# Mutating a minibinder against the terminase small subunit

The target was the terminase small subunit.

Target sequence: MSWERINVANGKYKEWLKKDKLKRLEHMARNGARDIDIAKKIGISKVTLYEWKKRFPEFAEALKKGKDEYDDEVEEALFNLTKGYYVEEETVKIEENEEGKRTAVRKKTKRYIPPNVTAMIYWLQNRRGDRWKTKATEFQNNQTQINKERLKLEKEKQEDKW

Starting binder sequence: SPEEDIRIIQEMQALAVQMVFFLRDNGAPRRLRKAVFRRLTDAVNAARSGAEDPASALRRLQEIIRRGREAVERANQ

Folding the sequences together gives this model.
């Protein structure tokens, strides 16, 4: 396939492949700018940005580096939110001595609460994107699309009755 | 009860995880997401340690999420 068929916006890519511009793109991605935000800011379409990422390794690497640093912050937050922890529990036991006298004996123990498995599974599925999607996730996505089409048809029926 | 407190904390963790991904998926600016991450973690840890009643911490967490969603919408306009 000829590279002339790839949308390379009249040489704008050459300016943005310079070292200072690649660092600027990295900073945008690190700050949470999505591909559509970046495309808008540098004056190209999202499709053009996609083709630049495919064709120019330096461009793809700069955006990936910024995104990986952003993802590291997300992973740290998720770990802190889901990790296991200890709670103190106090139990009270009534003990009776040889003379029949009853006393309250208080005992403090630590109980380990394991990591939240449901939240960790959600994290792992979202961390890996499409690479590790489950069939359940795909089914849920398809069901959402079906519901959107049903809503669209209901609106069309209401307009026809008009 | 200790079991009810643990259940509330588990709900808080699930909501917080969903909010972390919401911020990622909506391109939240770095300063906003870091502030929200810190507040989410502080609320969960307050409940974990017993420094705050879990039901109270859950309500505070829900408010953090509400304000965070509004802030993301403003940043994307």
């Amino acid at each position: 396939m000829s590279w002339e068929r790839i949308n390379v916006a009249n040489g704008k890519y050459k300016e943005w492949l310079k070292k200072d511009k690649l660092k600027r793109l990295e900073h945008m991605a690190r700050n949470g700018a999505r591909d559509i935000d970046i495309a808008k800011k540098i004056g190209i379409s999202k499709v053009t940005l996609y083709e630049w990422k495919k064709r120019f390794p330096e461009f793809a690497e700069a955006l990936k580096k910024g995104k990986d640093e952003y993802d590291d912050e997300v992973e740290e937050a998720l770990f802190n939110l889901t990790k296991g922890y200890y709670v103190e529990e106090e139990t009270v036991k009534i003990e009776e001595n040889e003379e029949g006298k009853r006393t309250a004996v208080r005992k403090k123990t630590k109980r380990y609460i394991p990591p939240n498995v449901t939240a960790m599974i959600y994290w792992l599925q979202n961390r890996r994107g499409d690479r590790w999607k489950t069939k359940a996730t795909e089914f849920q996505n398809n069901q959402t699309q079906i519901n959107k089409e049903r809503l669209k048809l209901e609106k069309e029926k209401q307009e026809d009755k008009w | 009860s200790p079991e009810e407190d643990i259940r509330i904390i588990q709900e808080m963790q699930a909501l917080a995880v969903q909010m972390v991904f919401f911020l990622r998926d909506n391109g939240a600016p770095r300063r906003l997401r870091k502030a929200v991450f810190r507040r989410l973690t502080d609320a969960v840890n307050a409940a974990r340690s017993g420094a705050e009643d879990p039901a109270s911490a859950l309500r505070r967490l829900q408010e953090i999420i509400r304000r965070g969603r509004e802030a993301v919408e403003r940043a994307n306009q």

None of these binders was made or assayed, and every structure and effect on binding is a computed prediction.

## Trial 1: G27S+R30T

G27, in the binder's loop, grazed target G32, while binder R30, in helix 2, lay against target N31 and formed a salt bridge with target E73. Predicted binding hardly changed, and neither mutation was kept. S27 and T30 hydrogen-bonded to target D37 and N31, respectively, perhaps offsetting the lost bridge.

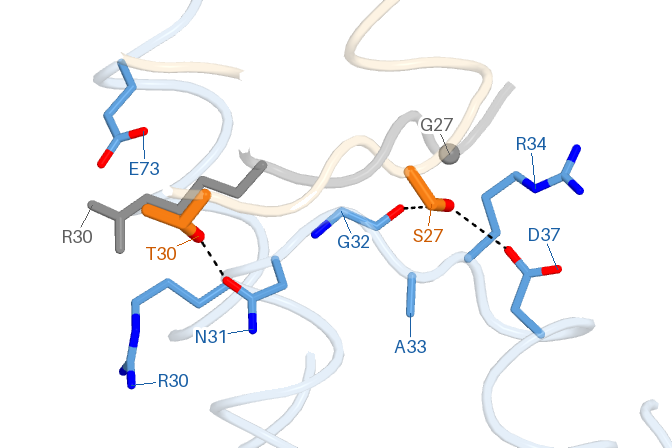
G27S+R30T near target N31, D37 and E73, with old side chains gray, new ones orange and target residues blue. Here and below, any dashes link polar atoms that lie close in one sampled model; some don't hold up in repeat predictions, and the text doesn't count them.

## Trial 2: N26W

N26, in binder helix 1, had no lasting contact with the target. Tryptophan made predicted binding much weaker and was rejected. The variant could not be placed reliably on the target, and the contacts did not explain why.

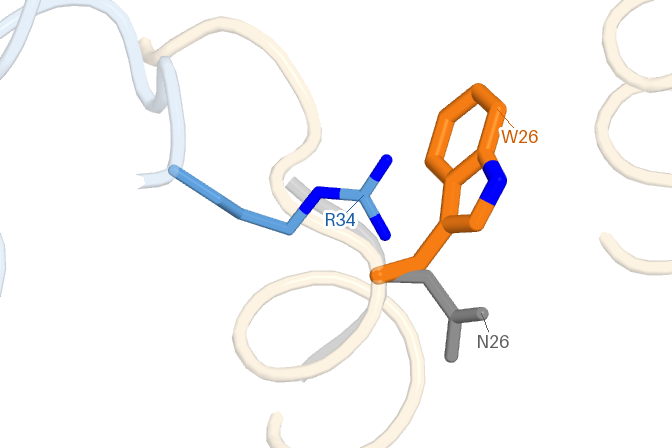
N26W beside target R34.

## Trial 3: Q13F+N26V+P29H

In helix 1, Q13 hydrogen-bonded to target N116 and the backbone of target L81, while N26 had no regular partner. P29, in the loop, brushed target N31. Predicted binding weakened sharply, and the set was discarded. No dependable binding arrangement emerged. Phenylalanine cannot supply glutamine's hydrogen bonds, a plausible cost, though any of these mutations could have contributed.

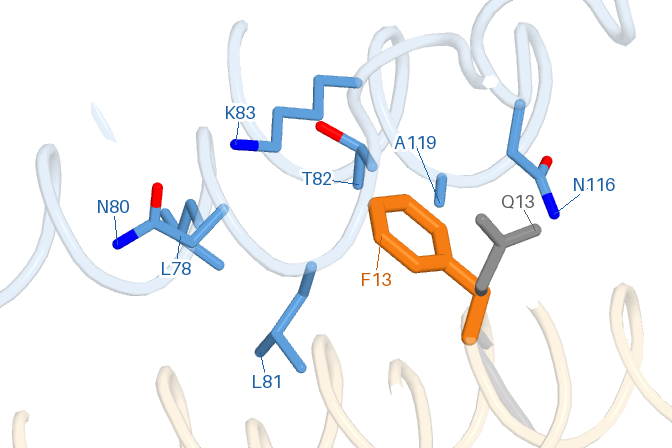
Q13F among target L81, T82 and N116.

## Trial 4: E3I+A28Q

E3, early in helix 1, formed a salt bridge with target R111, and A28 in the loop lightly touched target N31 and G32. The pair gave much weaker predicted binding and was dropped. The binder's placement became uncertain. Removing the charge opposite the arginine or crowding the loop might each have been responsible.

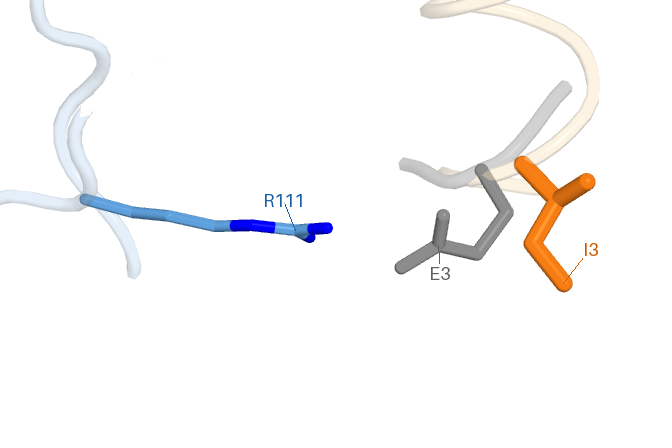
E3I opposite target R111.

## Trial 5: P2L+P29S

P2, at the start of helix 1, made no consistent target contact, and loop residue P29 only skimmed target N31. Predicted binding was stronger, so this variant became the running best. L2 rested against V87 and E89 on a target strand, S29 had no stable partner, and binder R30 added packing against target E73. Leucine probably extended the nonpolar interface, although neither mutation was tried alone.

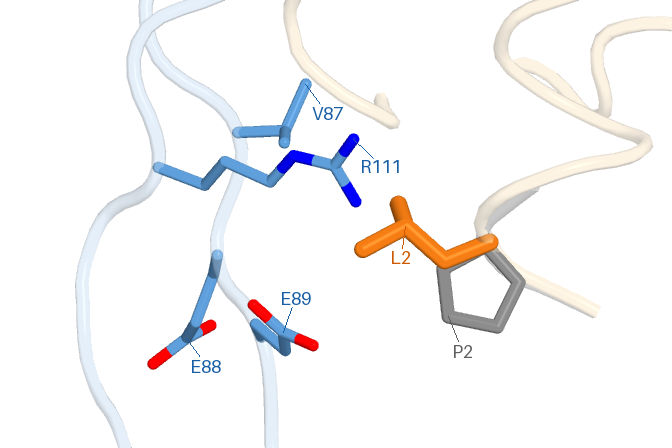
P2L beside target V87 and E89.

## Trial 6: L2A+E4D+Q18Y

All these sites lay in helix 1, where L2 covered target V87 and E89, and neither E4 nor Q18 consistently reached the target. Much weaker predicted binding ruled out the combination. A2 scarcely reached target E89, and D4 and Y18 found no partners. The binder shifted, and its R48 lost a hydrogen bond to the backbone of target L81. The result fitted a useful role for leucine without isolating it.

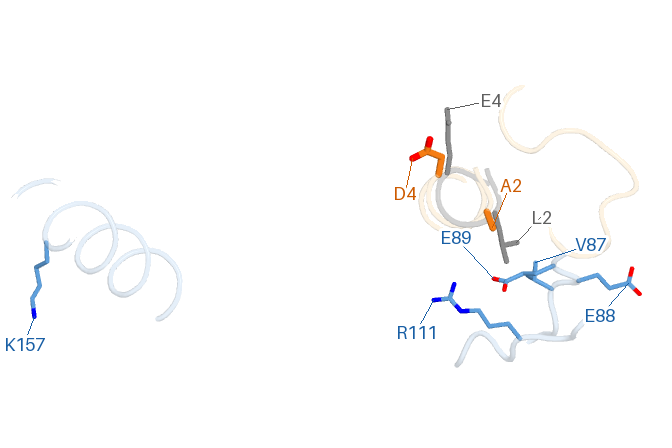
L2A+E4D with target V87, E89 and R111.

## Trial 7: L40V

L40, in helix 2, made glancing contact with target L81. With valine, predicted binding was weaker, and leucine stayed. V40 kept that marginal contact, but binder R30 no longer lay against target E73. Valine is shorter and less suited to helices, so it may have supported the binder's fold less well.

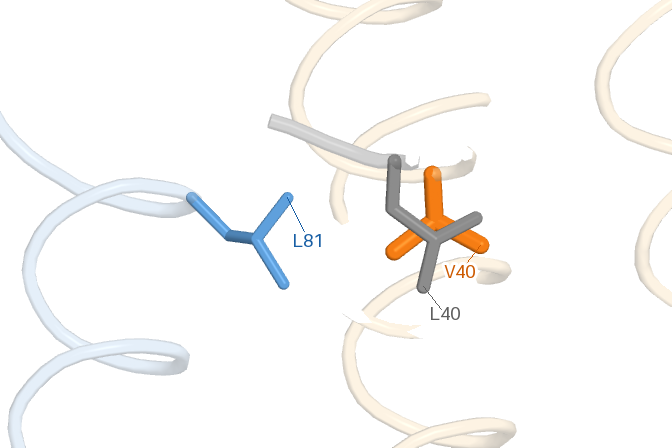
L40V near target L81.

## Trial 8: K34R

K34, in helix 2, only just reached target E73. Arginine left predicted binding about the same and was not adopted. Binder R34 formed a salt bridge with that glutamate, which may have added little because binder R30 and R33 already paired with it.

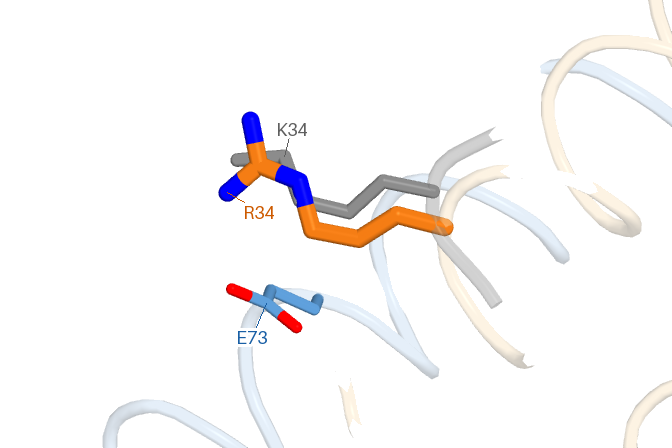
K34R facing target E73.

## Trial 9: R33F

R33, in helix 2, hydrogen-bonded to the backbone of target R30 and N31, leaned on target N31 and Y70, and formed a salt bridge with target E73. Phenylalanine strengthened predicted binding and entered the running best. Its ring lay across target Y70, E73, V74 and A77. The binder moved, bringing its R24 against target V74 and giving D25 and A28 backbone hydrogen bonds to target R34 and Y70, respectively. This largely nonpolar patch apparently suited a hydrophobic side chain better than a charged one.

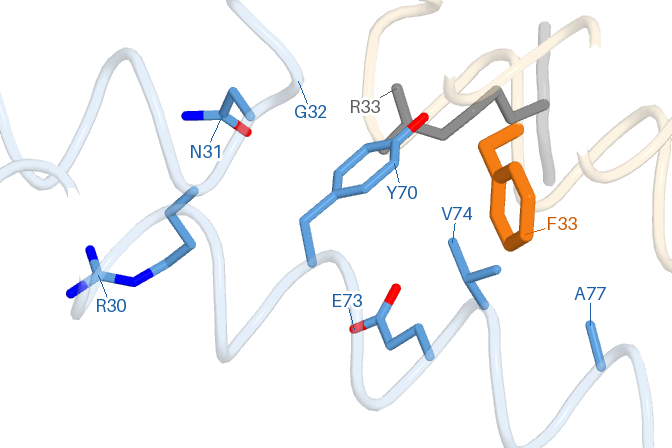
R33F against target Y70, E73, V74 and A77.

## Trial 10: V20S+N26S

In helix 1, V20 sat against target L78, and N26 now grazed target R34. Predicted binding became much weaker, and both mutations were set aside. S20 still met target L78 and S26 gained a backbone hydrogen bond to target R34, but binder F33 lost its packing on target E73 and A77. A small polar side chain was probably a poor partner for leucine, though N26S may have shared the blame.

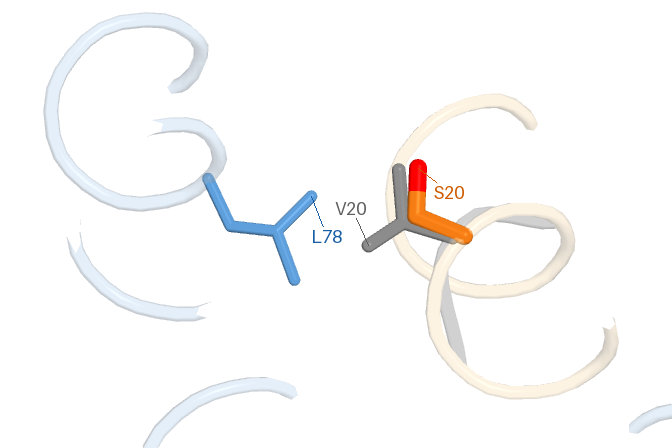
V20S next to target L78.

## Trial 11: V20E+L23I+L40M

V20 contacted target L78, while L23 in helix 1 and L40 in helix 2 brushed target Y70 and L81, respectively. The running best remained, as predicted binding was far weaker. E20 lay against target V74 and L78, and I23 and M40 stayed peripheral. Binder Q13 lost its hydrogen bond to target N116, and F21 left target L78. Placing a carboxylate against nonpolar residues was a likely penalty, consistent with the serine result but again not isolated.

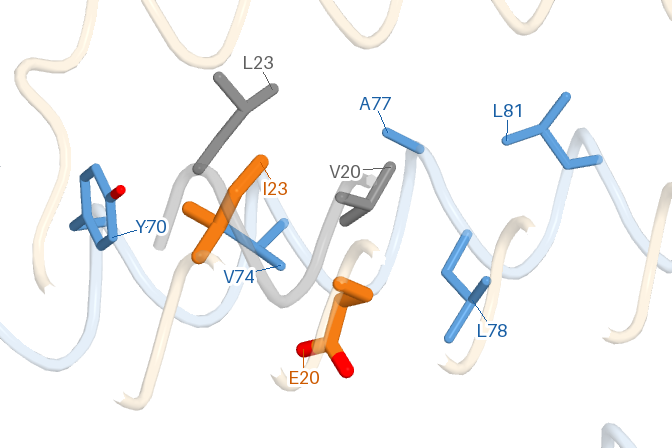
V20E+L23I near target Y70, V74 and L78.

## Trial 12: F21L

F21, in helix 1, rested on target L78. There was no appreciable change in predicted binding, and phenylalanine was retained. Leucine made the same contact, suggesting that nonpolar bulk could serve here without an aromatic ring.

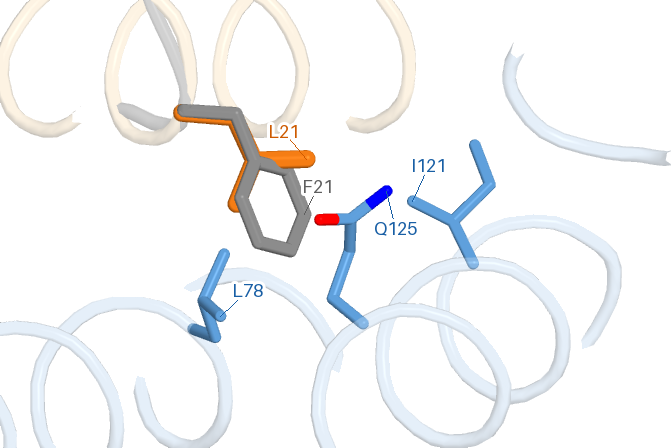
F21L beside target L78.

## Trial 13: D25A+F33M

D25, in helix 1, made a backbone hydrogen bond to target R34, and F33 spanned target Y70, E73, V74 and A77. Predicted binding held roughly level, and the pair was not carried forward. A25 preserved the bond, which needed no particular side chain. M33 covered only target Y70 and E73, but binder F37 reached target V74, possibly compensating.

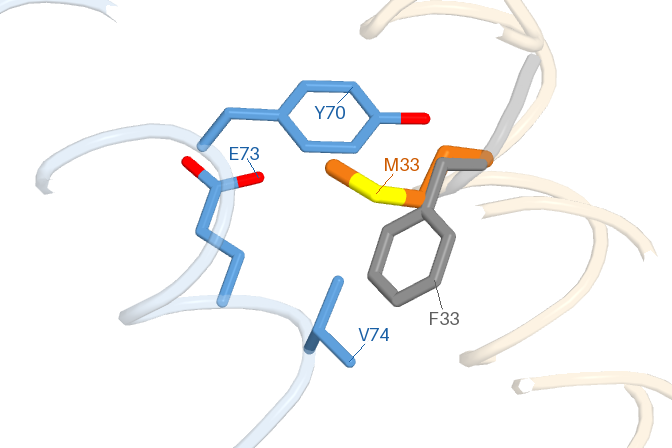
F33M with target Y70, E73 and V74.

## Trial 14: Q18E

Q18, in helix 1, had no persistent target partner. Glutamate made little difference to predicted binding, leaving the running best unchanged. E18 also lacked a partner, so its charge presumably had little to act on.

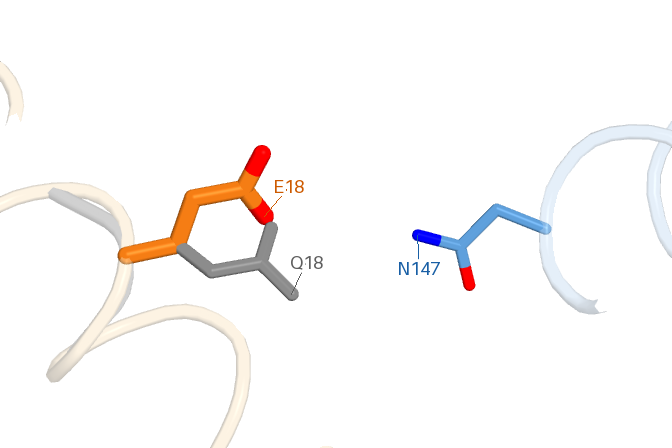
Q18E with target N147.

## Trial 15: Q10R+Q18E+K34R

Q10, in helix 1, made a backbone hydrogen bond to target N116, Q18 remained unengaged, and K34 skimmed target E73. Together the mutations gave stronger predicted binding and a new running best. R10 kept the backbone bond, E18 lay against target W123, and binder R34 both packed and paired with target E73. Binder R30 gained a salt bridge to target E69. Since Q18E and K34R had each been neutral alone, the gain may have come from Q10R or from the combination.

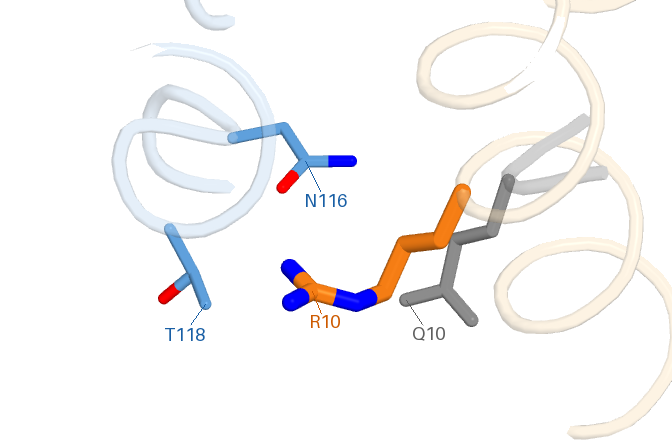
Q10R near target N116 and T118.

## Trial 16: N26W+A28Y

N26 lightly touched target R34, and A28 in the loop made a backbone hydrogen bond to target Y70. Predicted binding weakened, so neither mutation was retained. W26 still only grazed target R34, while Y28 lay against target D37 and lacked the bond to Y70. Losing that bond may have mattered, but N26W had already been unfavorable alone in an earlier design.

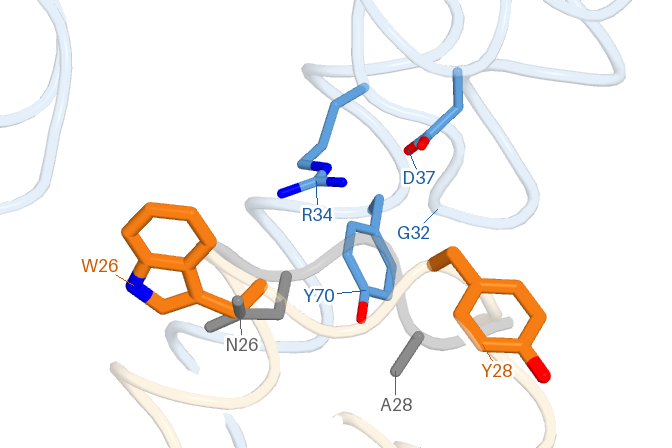
N26W+A28Y near target R34, D37 and Y70.

## Trial 17: I6L

I6, in helix 1, lay against I113 on a target strand. Predicted binding was essentially unaffected, and isoleucine stayed. L6 kept the contact, while binder I9 lost target Y85 and small packing gains appeared elsewhere. Either isomer seemed able to cover this nonpolar spot.

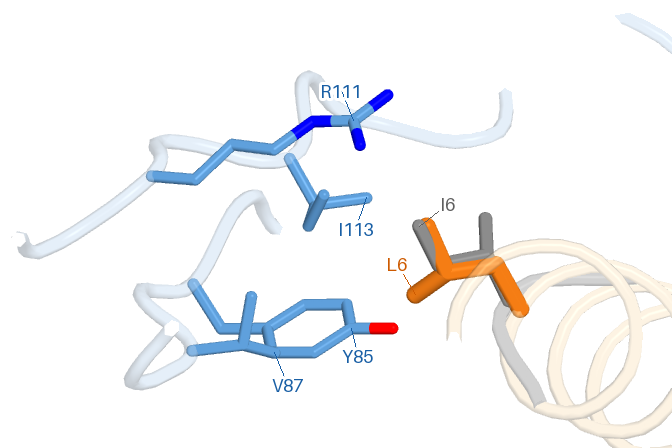
I6L among target Y85, V87 and I113.

## Trial 18: R24Q+R48Q

R24, in helix 1, lay on target Y70 and V74, hydrogen-bonded to the backbone of target K67 and formed a salt bridge with target D71. R48, in helix 2, rested on target Y85 and bonded to the backbone of target N80, L81 and K83. Predicted binding stayed about level, and the arginines were kept. Both glutamines preserved the packing. Q24 hydrogen-bonded to target D71 and R127, whereas Q48 lost the backbone bonds. New packing by binder V20, F21 and F37 may have balanced the losses.

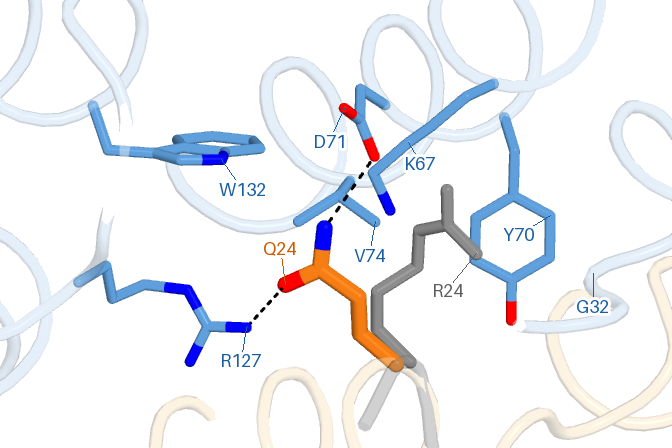
R24Q among target Y70, D71, V74 and R127.

## Trial 19: F21Q+T41E

F21 nestled against target L78, W123 and R127, while T41 in helix 2 brushed target L81. The outcome was much weaker predicted binding, and the pair was rejected. No trustworthy model of the complex was obtained. Given the earlier tolerance of leucine, lost hydrophobicity at position 21 was a plausible cause, but so was a new charge near target L81.

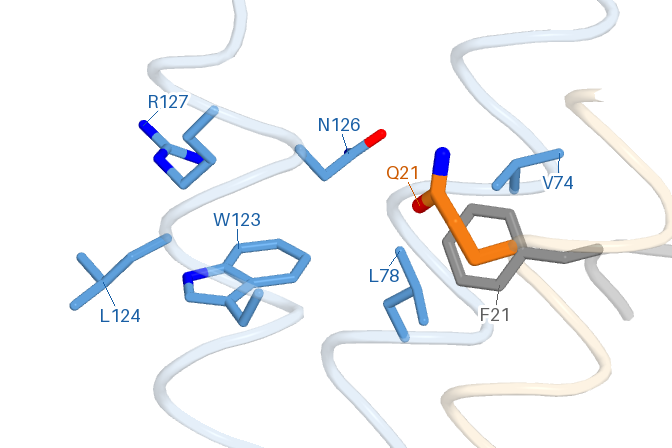
F21Q near target L78, W123 and R127.

## The final design

The overall best came from trial 15 and carried P2L+Q10R+Q18E+P29S+R33F+K34R. Its predicted binding was much stronger than that of the starting binder, and its interface was modelled with confidence.

Final binder sequence: SLEEDIRIIREMQALAVEMVFFLRDNGASRRLFRAVFRRLTDAVNAARSGAEDPASALRRLQEIIRRGREAVERANQ

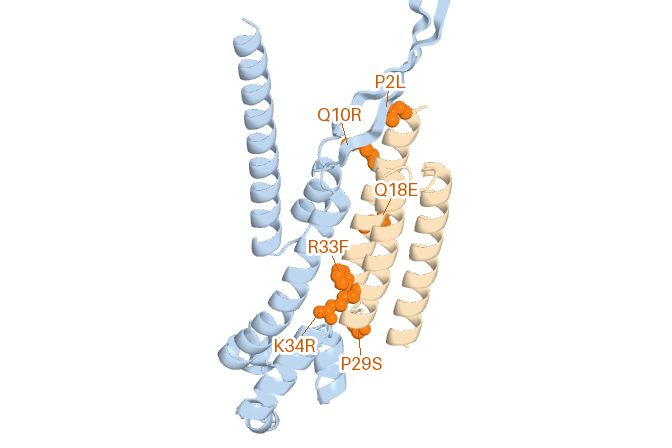
The final complex, with the target pale blue, the binder pale orange and side chains that differ from the start shown as orange spheres.

## What the target wants from a binder

The predictions favored nonpolar cover for the target's helical surface, with binder V17, V20 and F21 on target L78, F33 across target Y70, V74 and A77, and A16 and F37 on target L81. Leucine served at position 21, as did methionine at 33 alongside D25A. Binder L2, I6 and I9 extended this cover to target V87, I113 and Y85, respectively.

The favored design surrounded that surface with polar partners. Binder Q13 bonded to target L81 and N116, and R10 made a backbone bond to N116. Salt bridges joined binder E3 to target R111, binder D25 to target R127, and binder R30 and R34 to target E73, with R30 also reaching target E69. Binder R24 and R48 made further polar contacts, but glutamines there were tolerated together.

The predictions disfavored tryptophan at binder position 26 and valine at 40. Less certainly, because these mutations came in combinations, they argued against polar or charged residues at 20 and 21, larger residues at 28, alanine at 2, and hydrophobic replacements for E3 or Q13.